Biochemist: The starting design is a 70-residue minibinder against 2-amino-4-hydroxy-6-hydroxymethyldihydropteridine pyrophosphokinase from an unclassified Nitrospirota bacterium.

Target: MPKVEAYIGIGSNLGDRRDFCSRALGLLGLLPRSVLTGYSFTYETEAVGDVGGPFLNLVAKIETELPAERLLELLLETERGLGRTLDKRQGPRTIDLDLLLYGDQVMKEPGPNGLILPHPRLHFRRFVLVPLAELAPDLCHPVLKQTVSALLERVHDPHEVRRLPHPVIPWSRGGDRCGLPAS

Starting design: SREEALQKLYDHLMKRFGVTSSEEAVNRFVAANFNERMRIVAELRAALTKEELDIVMEKLYEEYLKYVQQ

Predicted starting complex, target first:
Amino acid sequence: MPKVEAYIGIGSNLGDRRDFCSRALGLLGLLPRSVLTGYSFTYETEAVGDVGGPFLNLVAKIETELPAERLLELLLETERGLGRTLDKRQGPRTIDLDLLLYGDQVMKEPGPNGLILPHPRLHFRRFVLVPLAELAPDLCHPVLKQTVSALLERVHDPHEVRRLPHPVIPWSRGGDRCGLPAS
Amino acid sequence: SREEALQKLYDHLMKRFGVTSSEEAVNRFVAANFNERMRIVAELRAALTKEELDIVMEKLYEEYLKYVQQ
Repeated sequence: MPKVEAYIGIGSNLGDRRDFCSRALGLLGLLPRSVLTGYSFTYETEAVGDVGGPFLNLVAKIETELPAERLLELLLETERGLGRTLDKRQGPRTIDLDLLLYGDQVMKEPGPNGLILPHPRLHFRRFVLVPLAELAPDLCHPVLKQTVSALLERVHDPHEVRRLPHPVIPWSRGGDRCGLPAS
Repeated sequence: SREEALQKLYDHLMKRFGVTSSEEAVNRFVAANFNERMRIVAELRAALTKEELDIVMEKLYEEYLKYVQQ
């Protein structure tokens, strides 16, 4: 079966932010019918609104046979399992997992669980575009018809995004913090 | 069947880790580092049918999720 390349935004601004991002990457590596094929460096980003302190953000790339709707269901399960509650949508976040792009599929009207493809705000957000451009600078946005790198050049987002020197790696007990990405 | 696929998973892990308990074998899997988990998944992918692999990967995802919540 042909696989689709999907890109997942990962963010955390509560608790041990690196640990939460690391655990999320480990779970993405075990998604059914999917392969984690890469992930970006981790970035510290300015929080938007009243959500508390700065976020850690990164982007993961997977190849998947899962339909986009099923993939989103599993991402929401991962968020809940890592401690995100549905009642705290505006507060600090243990983990956020966003489906950014699913191949070149366009879904302009909300599907199950509010799925919209590509993610409707990705092109406004430096904290998405910076790590996404690291992984896929030449990827074409299927609606805007611009590459990710072009979107990053043109974005009007004043929030600071700073790359951290050591990437987050998929979690393991007592794991090596200097492991290599799968990409 | 589901039970047959899970037994193939447990047999594989027990042999892989040299243990005789399926519970211990799964515990060894979830506690392994990322590269070892991915190697084991590749072994399972090569050894199982697509339907069996889907069942097994759902089980491994569930067990890993429980483990990281601790």

How does it sit?

Structural biologist: Its fourth helix lies across the target's Leu27, Leu30 and Leu31 and reaches Trp171, while its third meets the target's Gly29, Leu36 and Pro170. All structures and binding effects here are computed predictions, not experimental findings.

Biochemist: Would mutating the binder with Tyr64His and Gln69Tyr be a step backward?

Structural biologist: No, the prediction is more like standing still. In the fourth helix, His64 keeps the target's Leu27, Leu30 and Trp171 but loses Gly26 and a hydrogen bond to Trp171's backbone. Tyr69 only grazes target Gly81, where glutamine made a hydrogen bond. The starting sequence remains the working design.

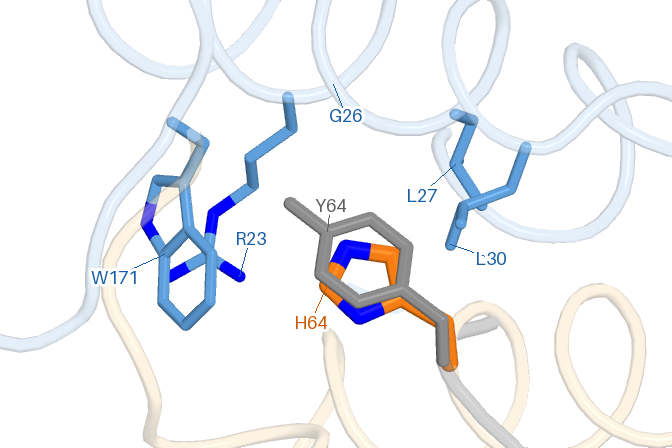
Tyr64His near target Leu27, Leu30 and Trp171, with the old side chain gray, the new one orange and target residues blue. Only one of the repeated predictions is pictured each time, with dashes for its possible hydrogen bonds; some don't hold up in repeat predictions, and the text doesn't count them.

Biochemist: If the Val68Asp variant were built, would it beat the working design?

Structural biologist: Probably not; it is predicted to fall short. Val68 rests against target Arg23 and Trp171, whereas the variant has no reliable placement. Partly burying a charge may cost more than the nearby arginine repays.

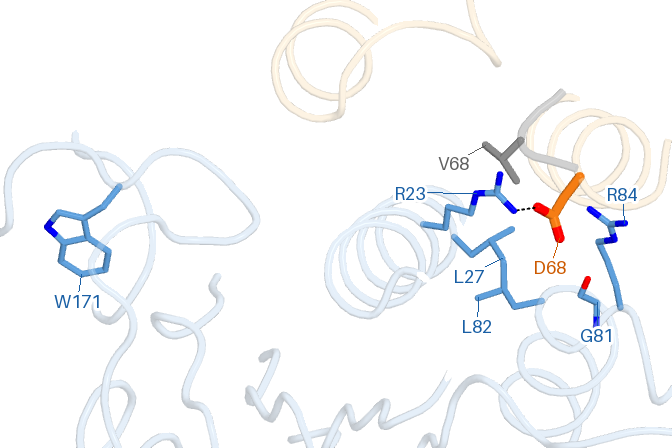
Val68Asp with target Arg23 and Trp171.

Biochemist: Does Met38Val improve binding, or is it a liability?

Structural biologist: It's a predicted liability. Met38, in the third helix, covers target Gly29. The variant's position is uncertain, but valine may be too short to reach a residue that has no side chain.

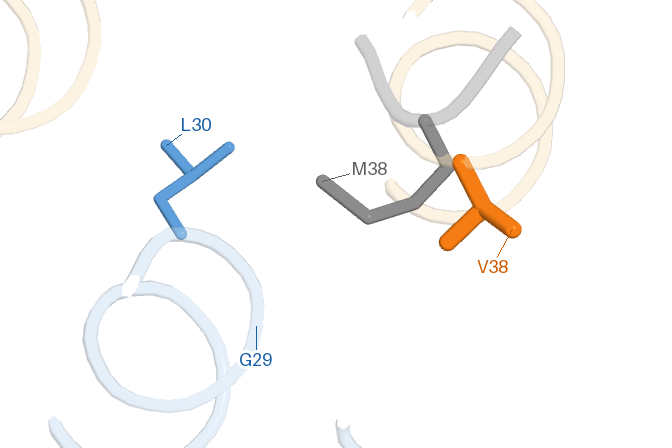
Met38Val with target Gly29 and Leu30.

Biochemist: Does Gln69Tyr alone cost us anything?

Structural biologist: Yes, predicted binding drops. Glutamine hydrogen-bonds to the backbone of target Gly81, and with tyrosine no dependable arrangement emerges. The contacts don't explain why it is tolerated alongside His64.

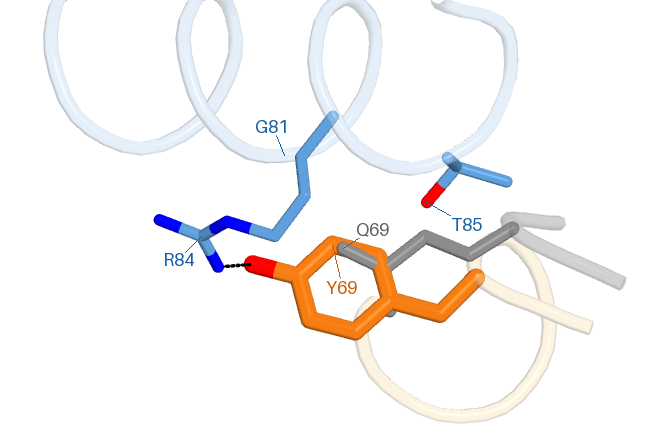
Gln69Tyr with target Gly81, Arg84 and Thr85.

Biochemist: Would Arg37Gln with Gln69Asp set us back?

Structural biologist: Yes, modelled binding worsens, and the placement is unclear. The original side chains hydrogen-bond to the target backbone, Arg37 at Trp171 and Gln69 at Gly81. Shorter replacements might not reach, though either mutation could be responsible.

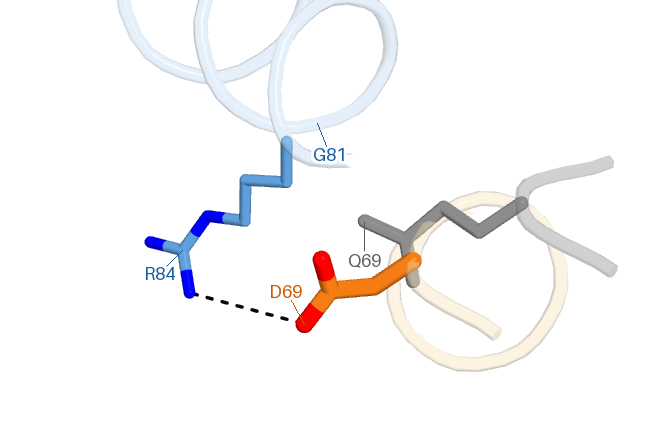
Gln69Asp with target Gly81 and Arg84.

Biochemist: Would a Leu65Ile variant outdo the working design?

Structural biologist: Probably not; it is expected to bind less well. Leu65 nestles against target Leu27 and Gly81. The variant settles nowhere convincingly, perhaps because isoleucine branches nearer the backbone and fits differently.

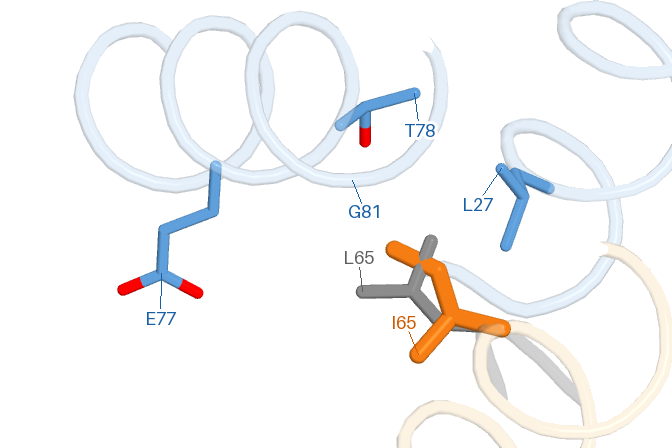
Leu65Ile with target Leu27 and Gly81.

Biochemist: Is Val30Leu a help or a liability?

Structural biologist: It improves predicted binding and joins the working design. Neither residue, in the binder's second helix, holds a lasting contact with the target, so the interface offers no explanation. Leucine might stabilize the binder's own helix.

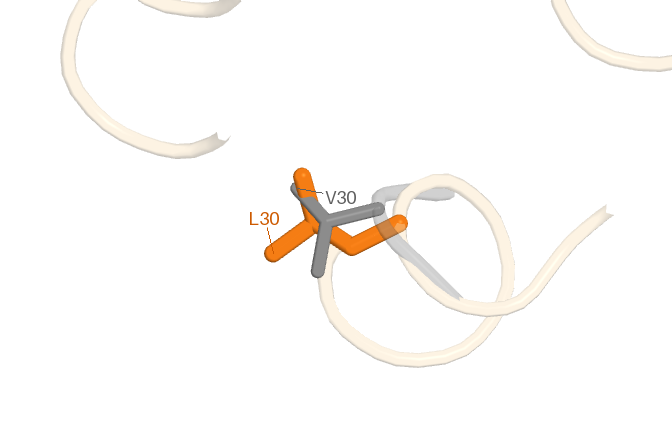
Val30Leu, with no target residue close enough to draw.

Biochemist: Do Tyr61Phe and Tyr67Phe together cost any binding?

Structural biologist: No, predicted binding gains, and both carry forward. Phe61 gives up hydrogen bonds to target Thr78 and Leu74's backbone, but stays among Leu27, Leu30, Leu31 and Leu74 and adds Pro32. Phe67 keeps target Trp171 and releases Arg173. Such greasy surroundings may favor rings without hydroxyls, though neither mutation can be credited separately.

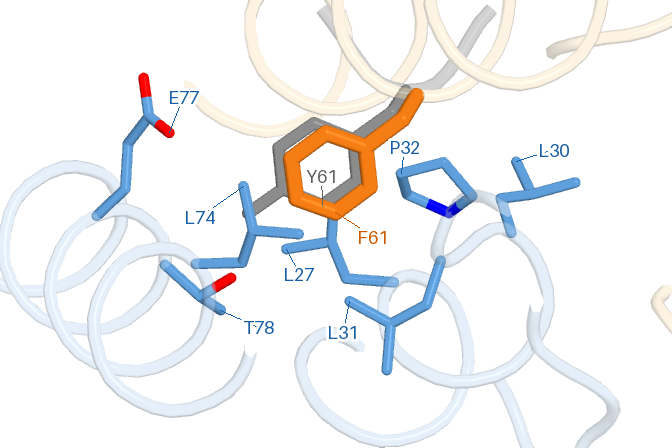
Tyr61Phe with target Leu27, Leu30, Leu31, Pro32, Leu74 and Thr78.

Biochemist: Would Leu60Met with Tyr64Ile be a step backward?

Structural biologist: Yes, computed binding weakens. Position 60 only brushes target Leu30 either way. Ile64 keeps target Leu27 and Leu30 but loses Gly26. Its branched shape may fit poorly, but the methionine could also be at fault.

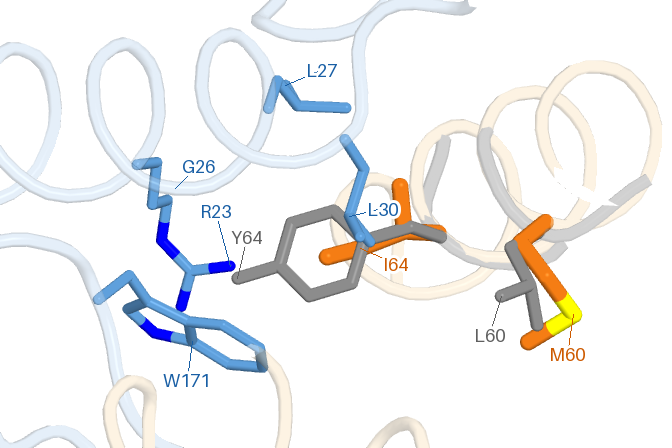
Tyr64Ile and Leu60Met with target Gly26, Leu27 and Leu30.

Biochemist: Assuming Phe67Val were built, would it beat the working design?

Structural biologist: Probably not; the prediction puts it behind. Valine still touches target Trp171, but presumably covers less of that broad ring than phenylalanine does.

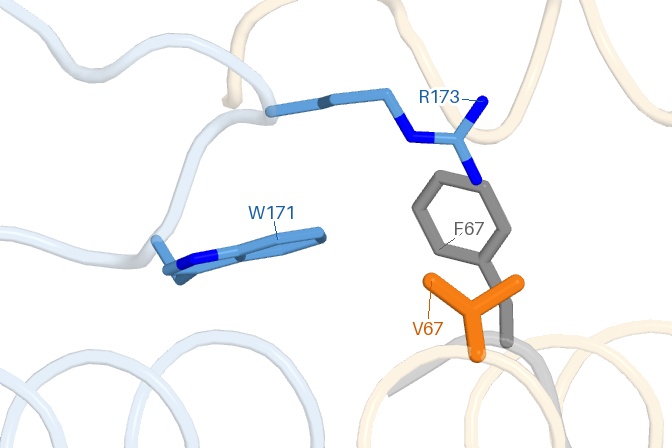
Phe67Val with target Trp171 and Arg173.

Biochemist: Does Phe34Lys improve binding or harm it?

Structural biologist: It's a severe liability in the prediction. Phe34, in the third helix, leans on target Pro170 while its backbone hydrogen-bonds to Ser172. With lysine there is no trustworthy pose, plausibly because a charged chain replaces a ring on a nonpolar patch.

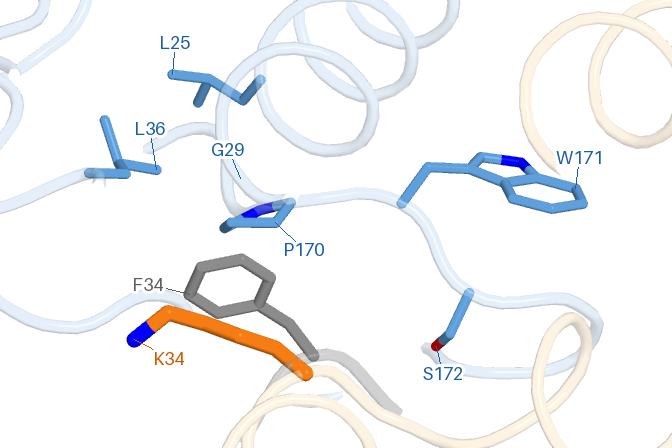
Phe34Lys with target Leu36, Pro170 and Ser172.

Biochemist: Does Leu65Ile cost anything in the current working design?

Structural biologist: Yes, a great deal of predicted binding. Leucine now touches target Leu27 and Glu77, whereas isoleucine keeps only Leu27. Both variants suggest that shape matters here, beyond being hydrophobic.

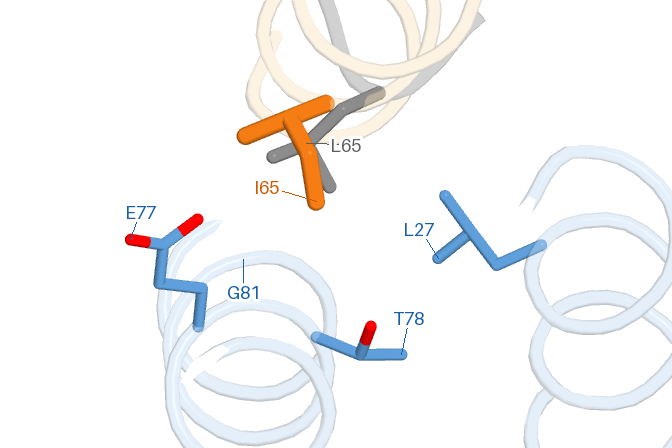
Leu65Ile with target Leu27 and Glu77.

Biochemist: Would Gln69Ile be a step back?

Structural biologist: No, modelled binding stands still, so glutamine stays. Isoleucine keeps target Gly81 and adds Leu82, while the backbone hydrogen bond to Thr85 disappears. The exchange may roughly balance.

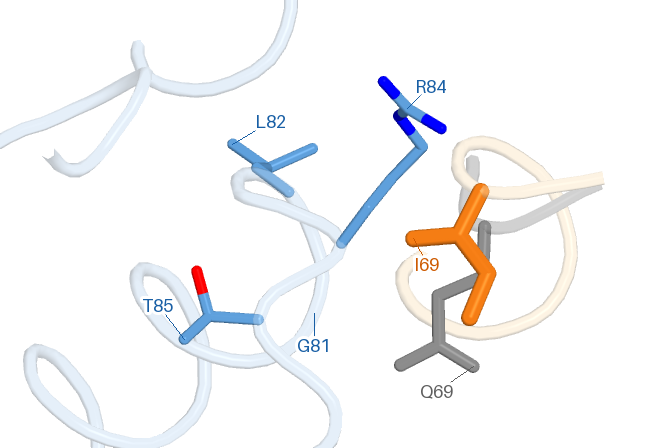
Gln69Ile with target Gly81, Leu82 and Thr85.

Biochemist: Would a variant with Ala32Gly and Asp54Glu come out ahead?

Structural biologist: Probably not; they're predicted to be even, and neither is kept. Binder loop position 32 skims target Ser172 before and after, with glycine also grazing Arg173. Either acid at 54, in the fourth helix, lies against target Arg33.

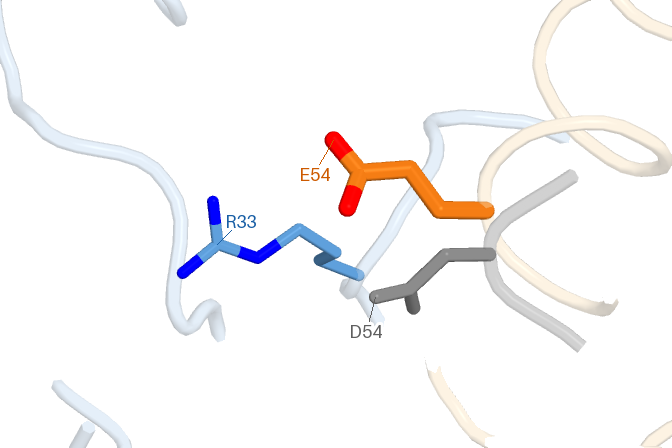
Asp54Glu with target Arg33.

Biochemist: Is Phe67Gln an improvement or a liability?

Structural biologist: A major predicted liability. Glutamine still meets target Trp171 and even adds a hydrogen bond to Arg173, although the binder's backbone bonds to Ser172 and Thr85 are lost. Together with valine's result, this suggests that an aromatic ring is worth more here than an exposed hydrogen bond.

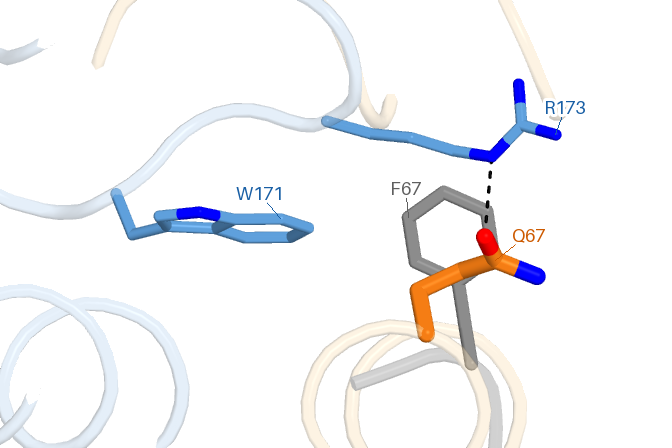
Phe67Gln with target Trp171 and Arg173.

Biochemist: Does Asp54Glu by itself cost us anything?

Structural biologist: No cost; predicted binding holds, and aspartate stays. Glutamate keeps the charge and the contact with target Arg33, so its extra length seems unimportant.

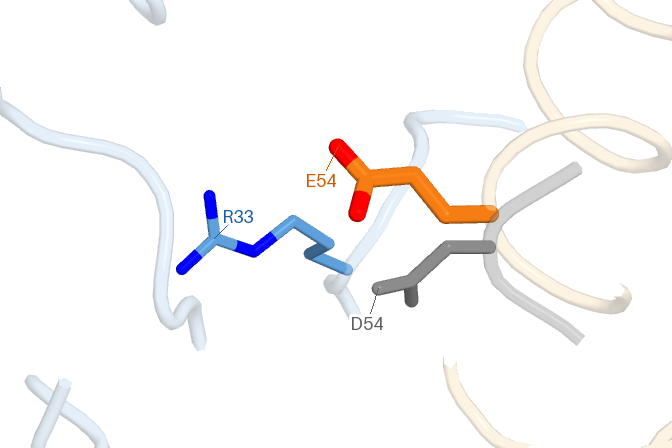
Asp54Glu with target Arg33.

Biochemist: Would Asn33Thr be a step backward?

Structural biologist: No, computed binding is about level, and asparagine remains. Both small polar residues only skirt target Ser172 from the binder's loop, so there is probably little to gain or lose.

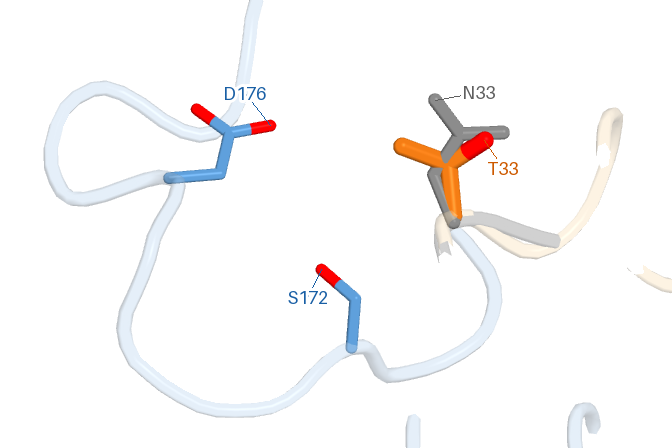
Asn33Thr with target Ser172 and Asp176.

Biochemist: If Tyr64Gly were built, would it beat the working design?

Structural biologist: Most likely, yes; predicted binding improves, and it is kept. Tyrosine presses on target Gly26, Leu27 and Leu30, while glycine scarcely reaches the leucines. However, the binder's Leu30 gains a backbone hydrogen bond to target Trp171, its Arg37 settles against that tryptophan, and its Val68 meets target Arg23. Removing bulk may let these neighbors seat better, which would fit histidine and isoleucine bringing no gain in their paired variants.

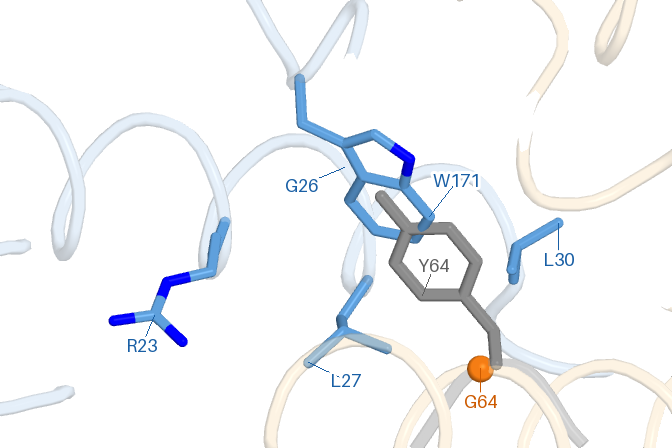
Tyr64Gly with target Gly26, Leu27, Leu30 and Trp171.

Biochemist: Which design is best overall?

Structural biologist: The one carrying Val30Leu, Tyr61Phe, Tyr64Gly and Tyr67Phe. Its interface is confidently modelled, and it is predicted to bind far better than the start.

Final design: SREEALQKLYDHLMKRFGVTSSEEAVNRFLAANFNERMRIVAELRAALTKEELDIVMEKLFEEGLKFVQQ

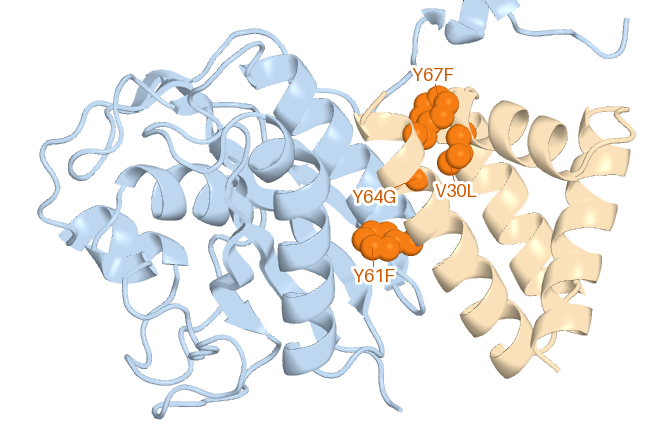
The final complex, with the target pale blue, the binder pale orange and side chains that differ from the start as orange spheres.

Biochemist: So what does this target want from a binder?

Structural biologist: The predictions favor well-fitted nonpolar side chains over the target's leucine patch and around its Trp171. On the binder, that means Phe61 among the leucines, Leu65 against target Leu27, Met38 over Gly29, and Val68 by Arg23 and Trp171. Aromatic rings suit position 34, against target Pro170, and position 67, against Trp171. Glycine is favored at 64, apparently to make room, and leucine at 30, for unclear reasons. Arg37 holds target Trp171's backbone, though it is never mutated alone.

The edges are more forgiving: either acid serves at 54, asparagine or threonine at 33, and glutamine or isoleucine at 69. The predictions argue against lysine at 34, aspartate at 68, valine at 38, isoleucine at 65, tyrosine alone at 69, and giving up the ring at 67, even for a new hydrogen bond.